Minibinder design against a gammaproteobacterial ATP-binding domain-containing protein

The starting design is a helical minibinder of 66 residues that lays its first and third helices against an ATP-binding domain-containing protein from Gammaproteobacteria. All structures and binding effects described here come from computer prediction, not from experiment.

Target sequence: MELLKYHQVNQNWENEAFELIQTYIREHNLHPNDIVILASNVYLARRLADKFNGVEKTHCMFETYDELSQLSQMYDSNCDAEKLKSISEIELNTFIKKHPKLKQDLERARRMKKNHFYANSGLIKASTIHSFKGLESKTVFYLMDEKDTPELVYTSITRASENLVILDKSDTSPYSDFFSGLMNNAGGLF

Starting binder sequence: MTAYERSYLLLMRYLGSKGEARRRIVREVERIVAETEDPADRAVFRKFLDVLRFLLRGDEAEEARR

The predicted pose of the binder on its target:
């Protein structure tokens, strides 16, 4: 392991996480092909991957906002990508529940995204922790959420072979206390 | 070197290794806990050992599923 870092991104998590990722890529000269972004669910992973639009192409193990929009507009023509980005996770899930055929279409699209996933794509990868099980990357950016179980934390931190950067969306988990305690009290090493 | 600094370096070694090397690191930390006389330092190392033991159980469970 060459790099192990922990940052709290709990104020404006999307922008803070994105800016830190870009900083690490630049300062450590990281290649996009060697990077995965991990989060516990598709909503979190999709939001963070979307920050890269217009900056860097990403290779996702889930449907993007554009793909979600194309399917959603078959059931409600007002559900373009900007509308879908503007609603909460709860609102999105409620919309999908109202349309059982949309749910089936999304499950198929996600399966196709997983089946066509190619780790050596030349692109920054984005995935849920569960979908990345059994895979490995030189660099892992792990977006840690307050509800992440110990098993999810284990799975995420063990996917990295060289560089691990933990981006904590919250400061209330037992893992937040562990990592911030370690970093704050190991101060002379970094 | 503080107990925290030592624990950080051991965690980096653990995550950068696999298999038996990880088991050896856990045994190394077990010895550190047993040999550390200062109560504050021992408490840091004991908490660190609990984390490593959890990680090692996850490693073994993942290997068993293959």
């Amino acid at each position: 392991m060459e790099l192990l870092k922990y940052h709290q991104v709990n104020q404006n998590w999307e922008n803070e996480a994105f800016e830190l990722i870009q900083t690490y890529i630049r300062e450590h000269n990281l290649h996009p092909n060697d990077i995965v972004i991990l989060a516990s669910n598709v909503y979190l992973a999709r939001r963070l991957a979307d920050k890269f639009n217009g900056v860097e192409k990403t290779h996702c193990m889930f449907e993007t906002y554009d793909e979600l929009s194309q399917l959603s507009q078959m059931y409600d023509s007002n559900c373009d990508a900007e509308k879908l980005k503007s609603i909460s996770e709860i609102e999105l899930n409620t919309f999908i529940k109202k349309h059982p055929k949309l749910k089936q279409d999304l499950e198929r699209a996600r399966r196709m995204k997983k089946n066509h996933f190619y780790a050596n794509s030349g692109l920054i990868k984005a995935s849920t922790i569960h979908s990345f099980k059994g895979l490995e990357s030189k660099t892992v950016f792990y977006l840690m959420d307050e509800k992440d179980t110990p098993e999810l934390v284990y799975t995420s931190i063990t996917r990295a072979s060289e560089n691990l950067v933990i981006l904590d969306k919250s400061d209330t988990s037992p893992y937040s206390d562990f990592f911030s305690g370690l970093m704050n009290n190991a101060g002379g090493l970094f | 070197m503080t107990a925290y600094e030592r624990s950080y370096l051991l965690l980096m070694r653990y995550l950068g290794s696999k298999g038996e090397a990880r088991r050896r690191i856990v045994r190394e930390v077990e010895r550190i806990v047993a040999e550390t006389e200062d109560p504050a330092d021992r408490a840091v190392f004991r908490k660190f050992l609990d984390v490593l033991r959890f990680l090692l159980r996850g490693d073994e469970a993942e290997e068993a599923r293959r």

On binder helix 1, Y4, E5, Y8 and L9 lie along the target's C-terminal stretch, from G181 to F190. Binder Y8 also hydrogen bonds to the backbone of target L4, while binder L11, M12 and L15 cover a nonpolar patch formed by target M1, L4 and I157. On helix 3, binder F48 and V51 meet target F178, and binder F54 and L55 sit beside target Y154. Binder K18 and E62 form salt bridges with target E136 and R159, respectively.

Each round makes changes to the template, meaning the best design so far, and is judged against it. Changes always refer to binder residues.

Round 1. Within the binder, V44A+F45Y+G58P increases the predicted affinity for the target. Positions 44 and 45, on helix 3, have no lasting contact with the target before or after. At the start of helix 4, the backbone hydrogen bond from G58 to target Y154 gives way to a proline ring resting against that tyrosine. Elsewhere, binder M12 reaches target L3, binder L15 reaches target L4, and binder R22 hydrogen bonds to target Y154, while binder Y4 and F54 lose some packing. Proline may stiffen the start of the helix, but the gain cannot be assigned to any one of the three changes. All are carried into the new template.

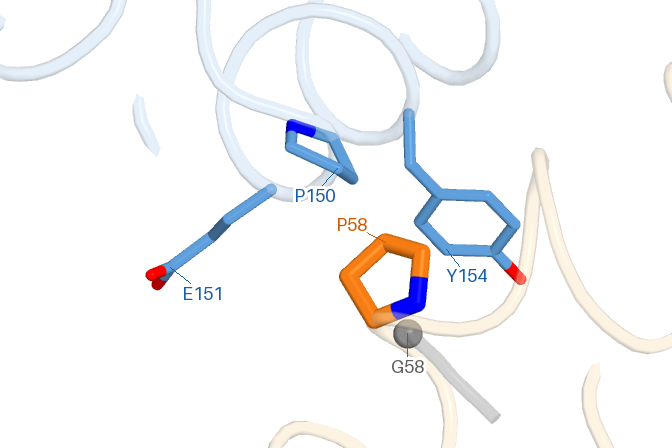
G58P with target P150, E151 and Y154, the old binder laid onto the new pose; in the close-ups, old side chains are gray, new ones orange and target residues blue. The close-ups each come from a single predicted structure, whose polar contacts are dashed; the text follows the consensus of the predictions, so the two can differ.

Round 2. If the binder is edited by Y14Q+R22Y+P58A, it is expected to bind the target much less strongly. In the template, Y14 on helix 1, R22 on helix 2 and P58 all touch target Y154, with R22 supplying a hydrogen bond and also lying against target T158. The variant cannot be placed reliably on the target. Disturbing several sides of the Y154 site at once is a plausible cause, though the individual effects are unknown. The template is kept.

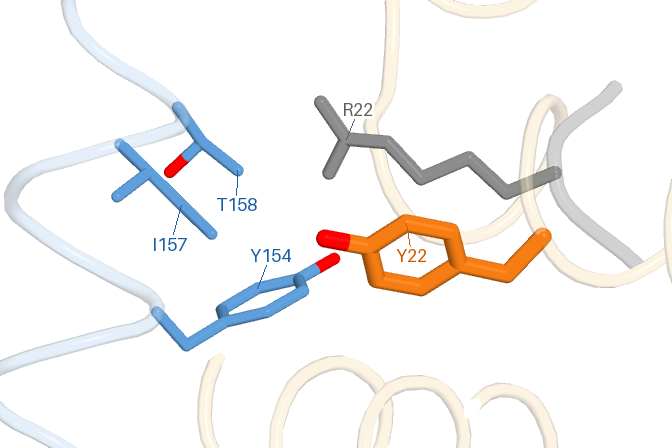
R22Y with target Y154, I157 and T158, the variant laid onto the earlier design's pose.

Round 3. Note on T2N+F54I: predicted binding goes up sharply. T2, just ahead of helix 1, only grazes target N185, whereas N2 hydrogen bonds to that residue's backbone. On helix 3, F54 has no persistent contact in the template, and I54 just reaches target P150. The asparagine amide may help pin down the binder's N-terminus, but neither change is tested alone, so the credit belongs to the pair. Both join the template.

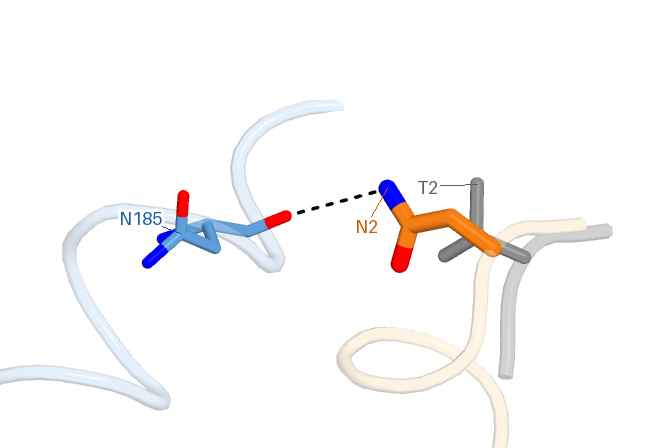
T2N with target N185.

Round 4. With R57A+D59G applied, predicted binding to the target is roughly maintained. R57, in the loop after helix 3, brushes target E151 and Y154, and A57 does not. G59 picks up similarly faint contacts that D59 lacks. Further along, binder E60 and E63 settle against target Y154, and E63 forms a salt bridge with target R159. This edge of the interface seems able to rearrange with little net effect. The changes are not adopted.

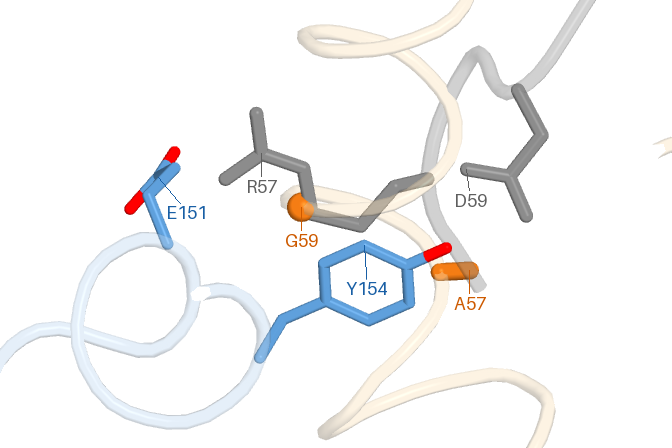
R57A+D59G with target E151 and Y154, the old binder laid onto the new pose.

Round 5. Within the binder, Y8E greatly decreases the computed affinity for the target. Y8 projects from helix 1 among target L4, L182, M183, L189 and F190, and hydrogen bonds to the backbone of L4. With glutamate there, no dependable binding pose emerges. The likely reason is that a shorter, charged side chain cannot fill this nonpolar pocket and is costly to bury in it. Y8 stays.

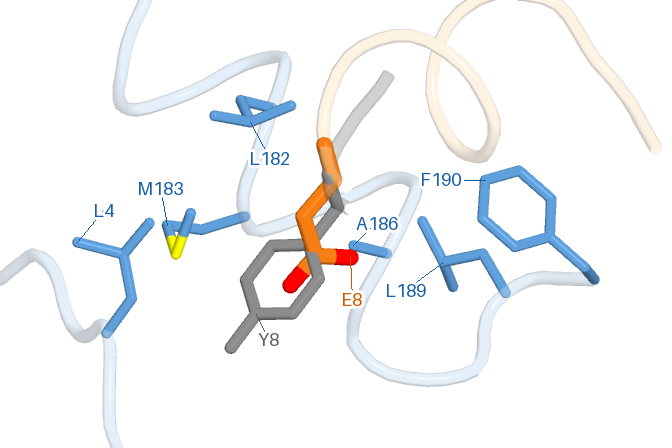
Y8E with target L4, L182, M183, A186, L189 and F190.

Round 6. If the binder is edited by L15E+R22T+R57P, it is predicted to bind far less strongly. In the template, L15 on helix 1 lies against target L4 and I157, R22 hydrogen bonds to target Y154, and R57 makes only glancing contacts. The variant's position on the target is uncertain. Glutamate would bring charge to a nonpolar patch, threonine probably lacks arginine's reach, and proline restricts the loop, so any of them could contribute. None is carried forward.

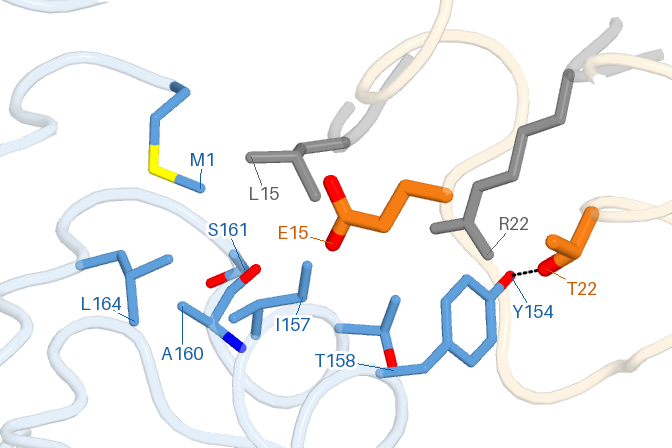
L15E+R22T with target M1, Y154, I157, T158, A160, S161 and L164.

Round 7. Note on E5P: modelled binding goes down steeply. E5, near the start of helix 1, rests against target A186 and L189 and hydrogen bonds to the backbone of target G188. The proline variant yields no trustworthy pose. Proline has no polar side chain to offer the target's backbone, and it may also distort the helix between binder Y4 and Y8. The template retains E5.

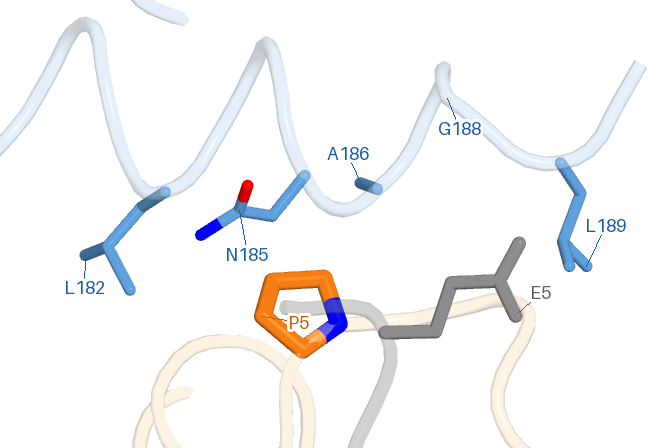
E5P with target L182, N185, A186, G188 and L189.

Round 8. With F48T applied, binding to the target is presumably much reduced. The F48 ring on helix 3 lies against target F178, which the small, polar threonine scarcely reaches. The hydrogen bond from binder E5 to target G188 also disappears, suggesting that support from helix 3 affects how helix 1 sits. F48 is kept.

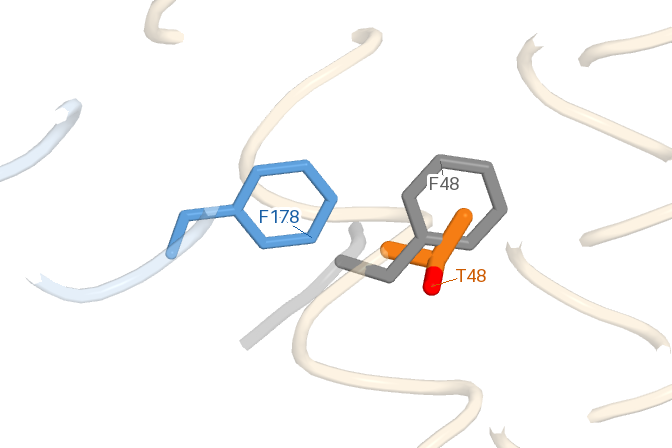
F48T with target F178.

Round 9. Within the binder, V51F increases the predicted affinity for the target. V51, one turn along helix 3 from F48, touches only target F178. Phenylalanine keeps that contact and extends to target Y175 and F179. The larger ring probably fills space in this aromatic cluster that valine leaves empty. Because the change is made alone, the gain can be credited to it, and F51 enters the template.

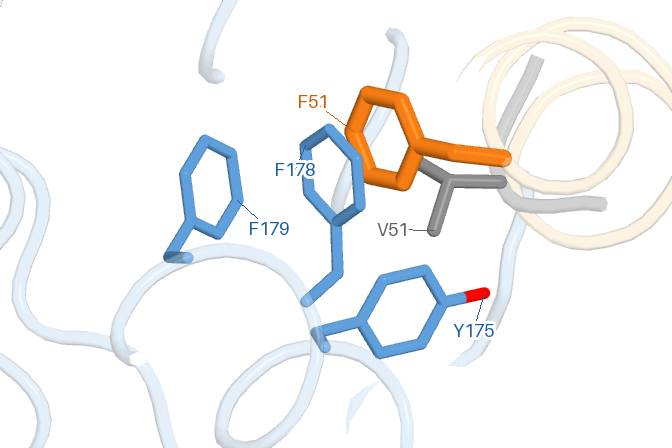
V51F with target Y175, F178 and F179.

Round 10. If the binder is edited by N2D+L9F+F48E, it is expected to bind much less strongly. D2 loses the hydrogen bond that N2 makes to the backbone of target N185. On helix 1, F9 meets target F190 where L9 met target L189, and on helix 3, E48 hardly touches target F178. Binder Y4 and E5 also come away from target A186, and E5 loses its bond to target G188. Given round 8, removing the F48 ring could explain much of the drop, so this round says little about D2 or F9 individually. The template is unchanged.

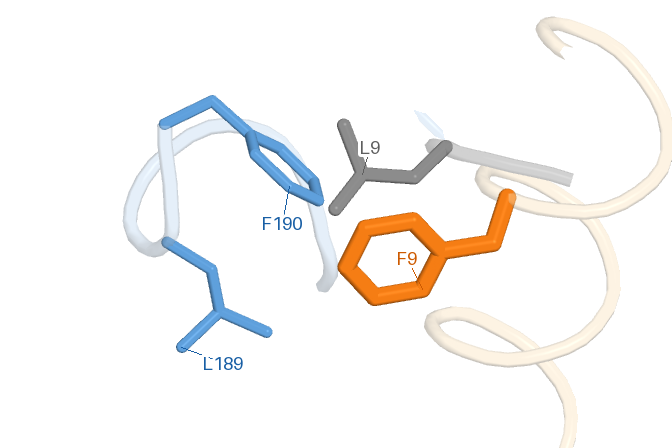
L9F with target L189 and F190.

Round 11. Note on E5R+Y8F+M12F: predicted binding goes down by a wide margin. All three positions lie on the target-facing side of helix 1, and the variant has no well-supported pose. R5 reverses the charge beside target A186, G188 and L189. F8 keeps a ring but lacks the hydroxyl available for bonding to the backbone of target L4. F12 puts a rigid ring where flexible methionine fits along target M1, E2, L3 and L4. These possible costs cannot be separated, and all three changes are dropped.

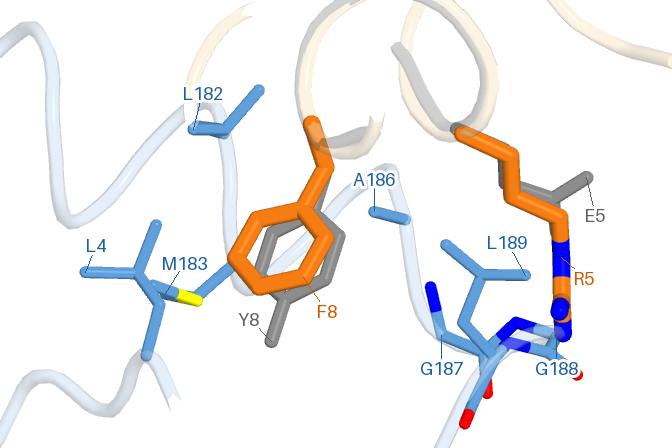
E5R+Y8F with target L4, L182, M183, A186, G187, G188 and L189, the variant laid onto the earlier design's pose.

Round 12. With P58F applied, computed binding to the target is more or less maintained. P58 touches target P150 in the current template, and F58 spreads further to target E151 and Y154. Binder L55 gains contact with target Y154 and I157, and binder E5 with target G188. However, binder R22 leaves target Y154 and T158, and binder L15 leaves target L4. Gains and losses appear to cancel, which suggests that neither proline here nor the R22 hydrogen bond is indispensable. P58 remains.

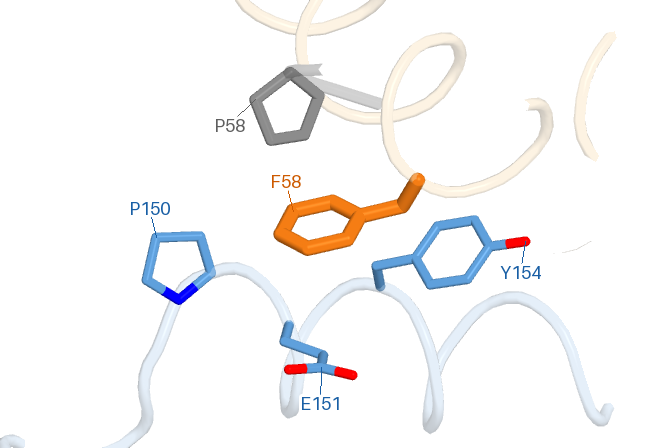
P58F with target P150, E151 and Y154, the old binder laid onto the new pose.

Round 13. Within the binder, F48L strongly decreases the predicted affinity for the target. Leucine is nonpolar, yet it makes only marginal contact with target F178. Binder L55 loses its packing against target P174 and its backbone hydrogen bond to target Y175. Binder L55 and D59 now engage target Y154, while binder R22 stops bonding to it. Together with round 8, this suggests that position 48 needs the reach and flat face of a ring, and that hydrophobicity alone is insufficient. F48 stays in the template.

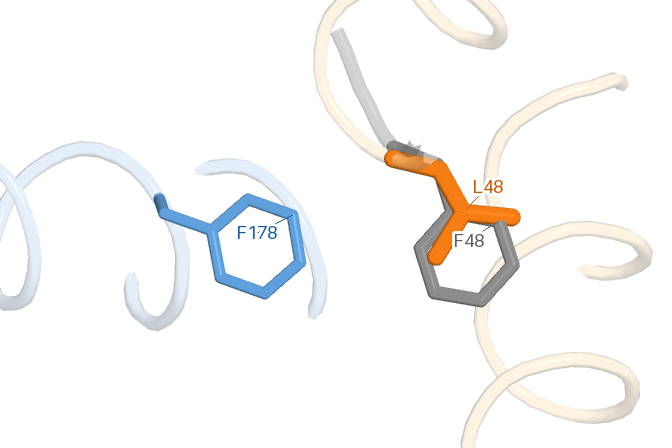
F48L with target F178.

Round 14. If the binder is edited by Y4V, it is predicted to bind far less strongly. Y4, at the start of helix 1, lies across target N185 and A186. With valine, the binder cannot be positioned with any certainty. The short, branched side chain probably covers too little of the target helix, and it is also less favorable in the binder's own helix. Y4 is retained.

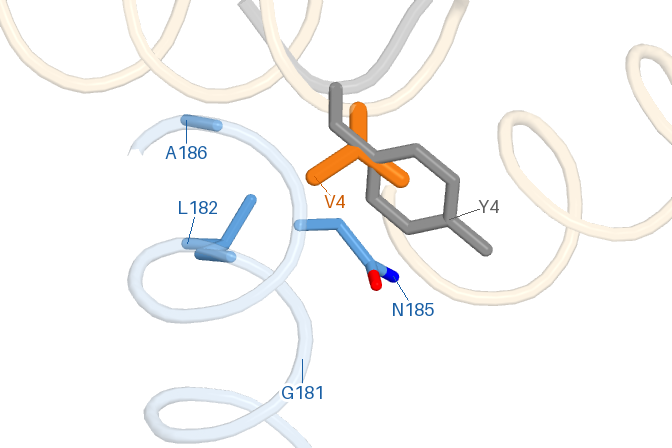
Y4V with target G181, L182, N185 and A186.

Round 15. Note on L15I: predicted binding goes down. Isoleucine keeps leucine's contacts with target L4 and I157 and adds target M1, so the local contacts do not explain the loss. On helix 3, binder L55 moves from target P174 and Y175 toward V153 and Y154, giving up its backbone hydrogen bond, and binder L56 leaves target I157. Branching closer to the backbone may alter how the helices sit together on the target. The template keeps L15.

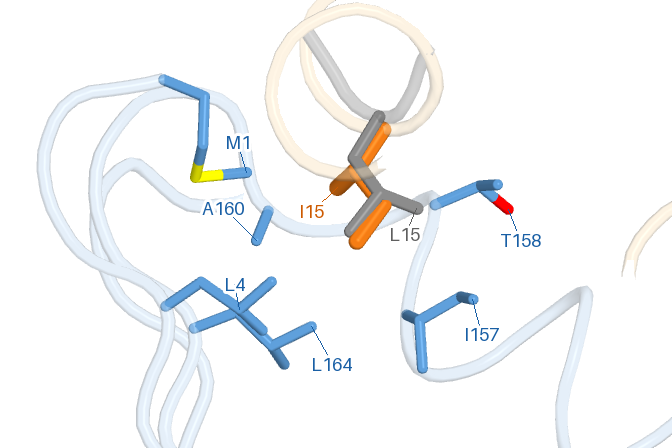
L15I with target M1, L4, I157, T158, A160 and L164.

Round 16. With F48V+F51L+L55M applied, binding to the target is presumably reduced a great deal. V48 still touches target F178. L51 keeps target Y175 and F178 but trades F179 for P174, and M55 touches target Y175 without the P174 contact or backbone hydrogen bond of L55. The whole binder shifts, and although binder Y4 and E5 find new contacts, binder Y8 loses its bond to target L4 and its contact with target M183. Removing both rings from helix 3 is a likely cause, in line with rounds 8, 9 and 13, but no change is isolated here. None is adopted.

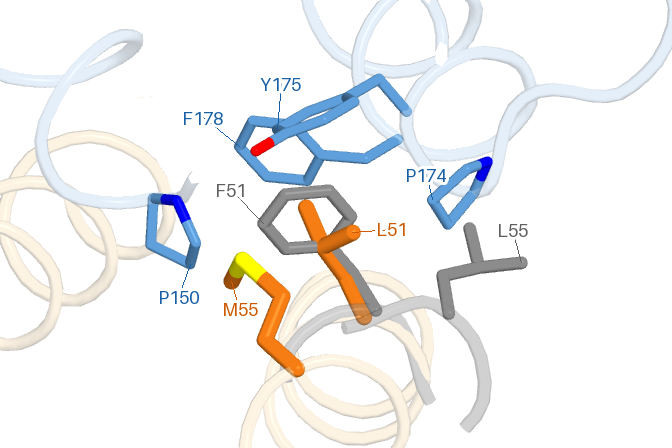
F51L+L55M with target P150, P174, Y175 and F178, the old binder laid onto the new pose.

The best design overall is the template from round 9, which carries T2N+V44A+F45Y+V51F+F54I+G58P. It is predicted to bind far more strongly than the starting design, and its interface is modelled with confidence.

Final binder sequence: MNAYERSYLLLMRYLGSKGEARRRIVREVERIVAETEDPADRAAYRKFLDFLRILLRPDEAEEARR

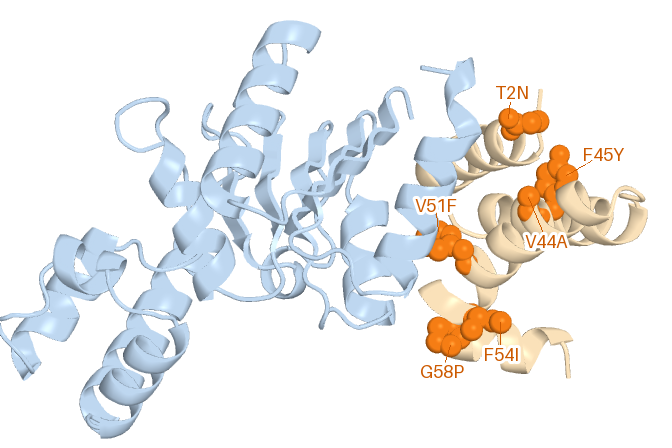
The whole final complex, with the target in pale blue, the binder in pale orange and side chains that differ from the start as orange spheres.

For this target, the predictions favor a binder that holds two neighboring, largely nonpolar surfaces. On helix 1, they favor tyrosine at position 8 in the pocket around target L4, L182 and F190, tyrosine at 4 over target N185 and A186, and glutamate at 5 reaching the backbone of target G188. Leucine at 15 suits the patch at target L4 and I157 better than isoleucine does. On helix 3, they favor phenylalanine at both 48 and 51, against the aromatic cluster of target Y175, F178 and F179. Asparagine at 2 and isoleucine at 54 are supported as a pair, while binder M12 and L55 contribute packing but are never varied alone.

The edge around binder positions 57 to 59 appears more tolerant, although extra contacts there bring no clear predicted gain. The predictions argue against charge in the Y8 pocket, proline at 5, and smaller, nonaromatic side chains at 4 or 48, even hydrophobic ones.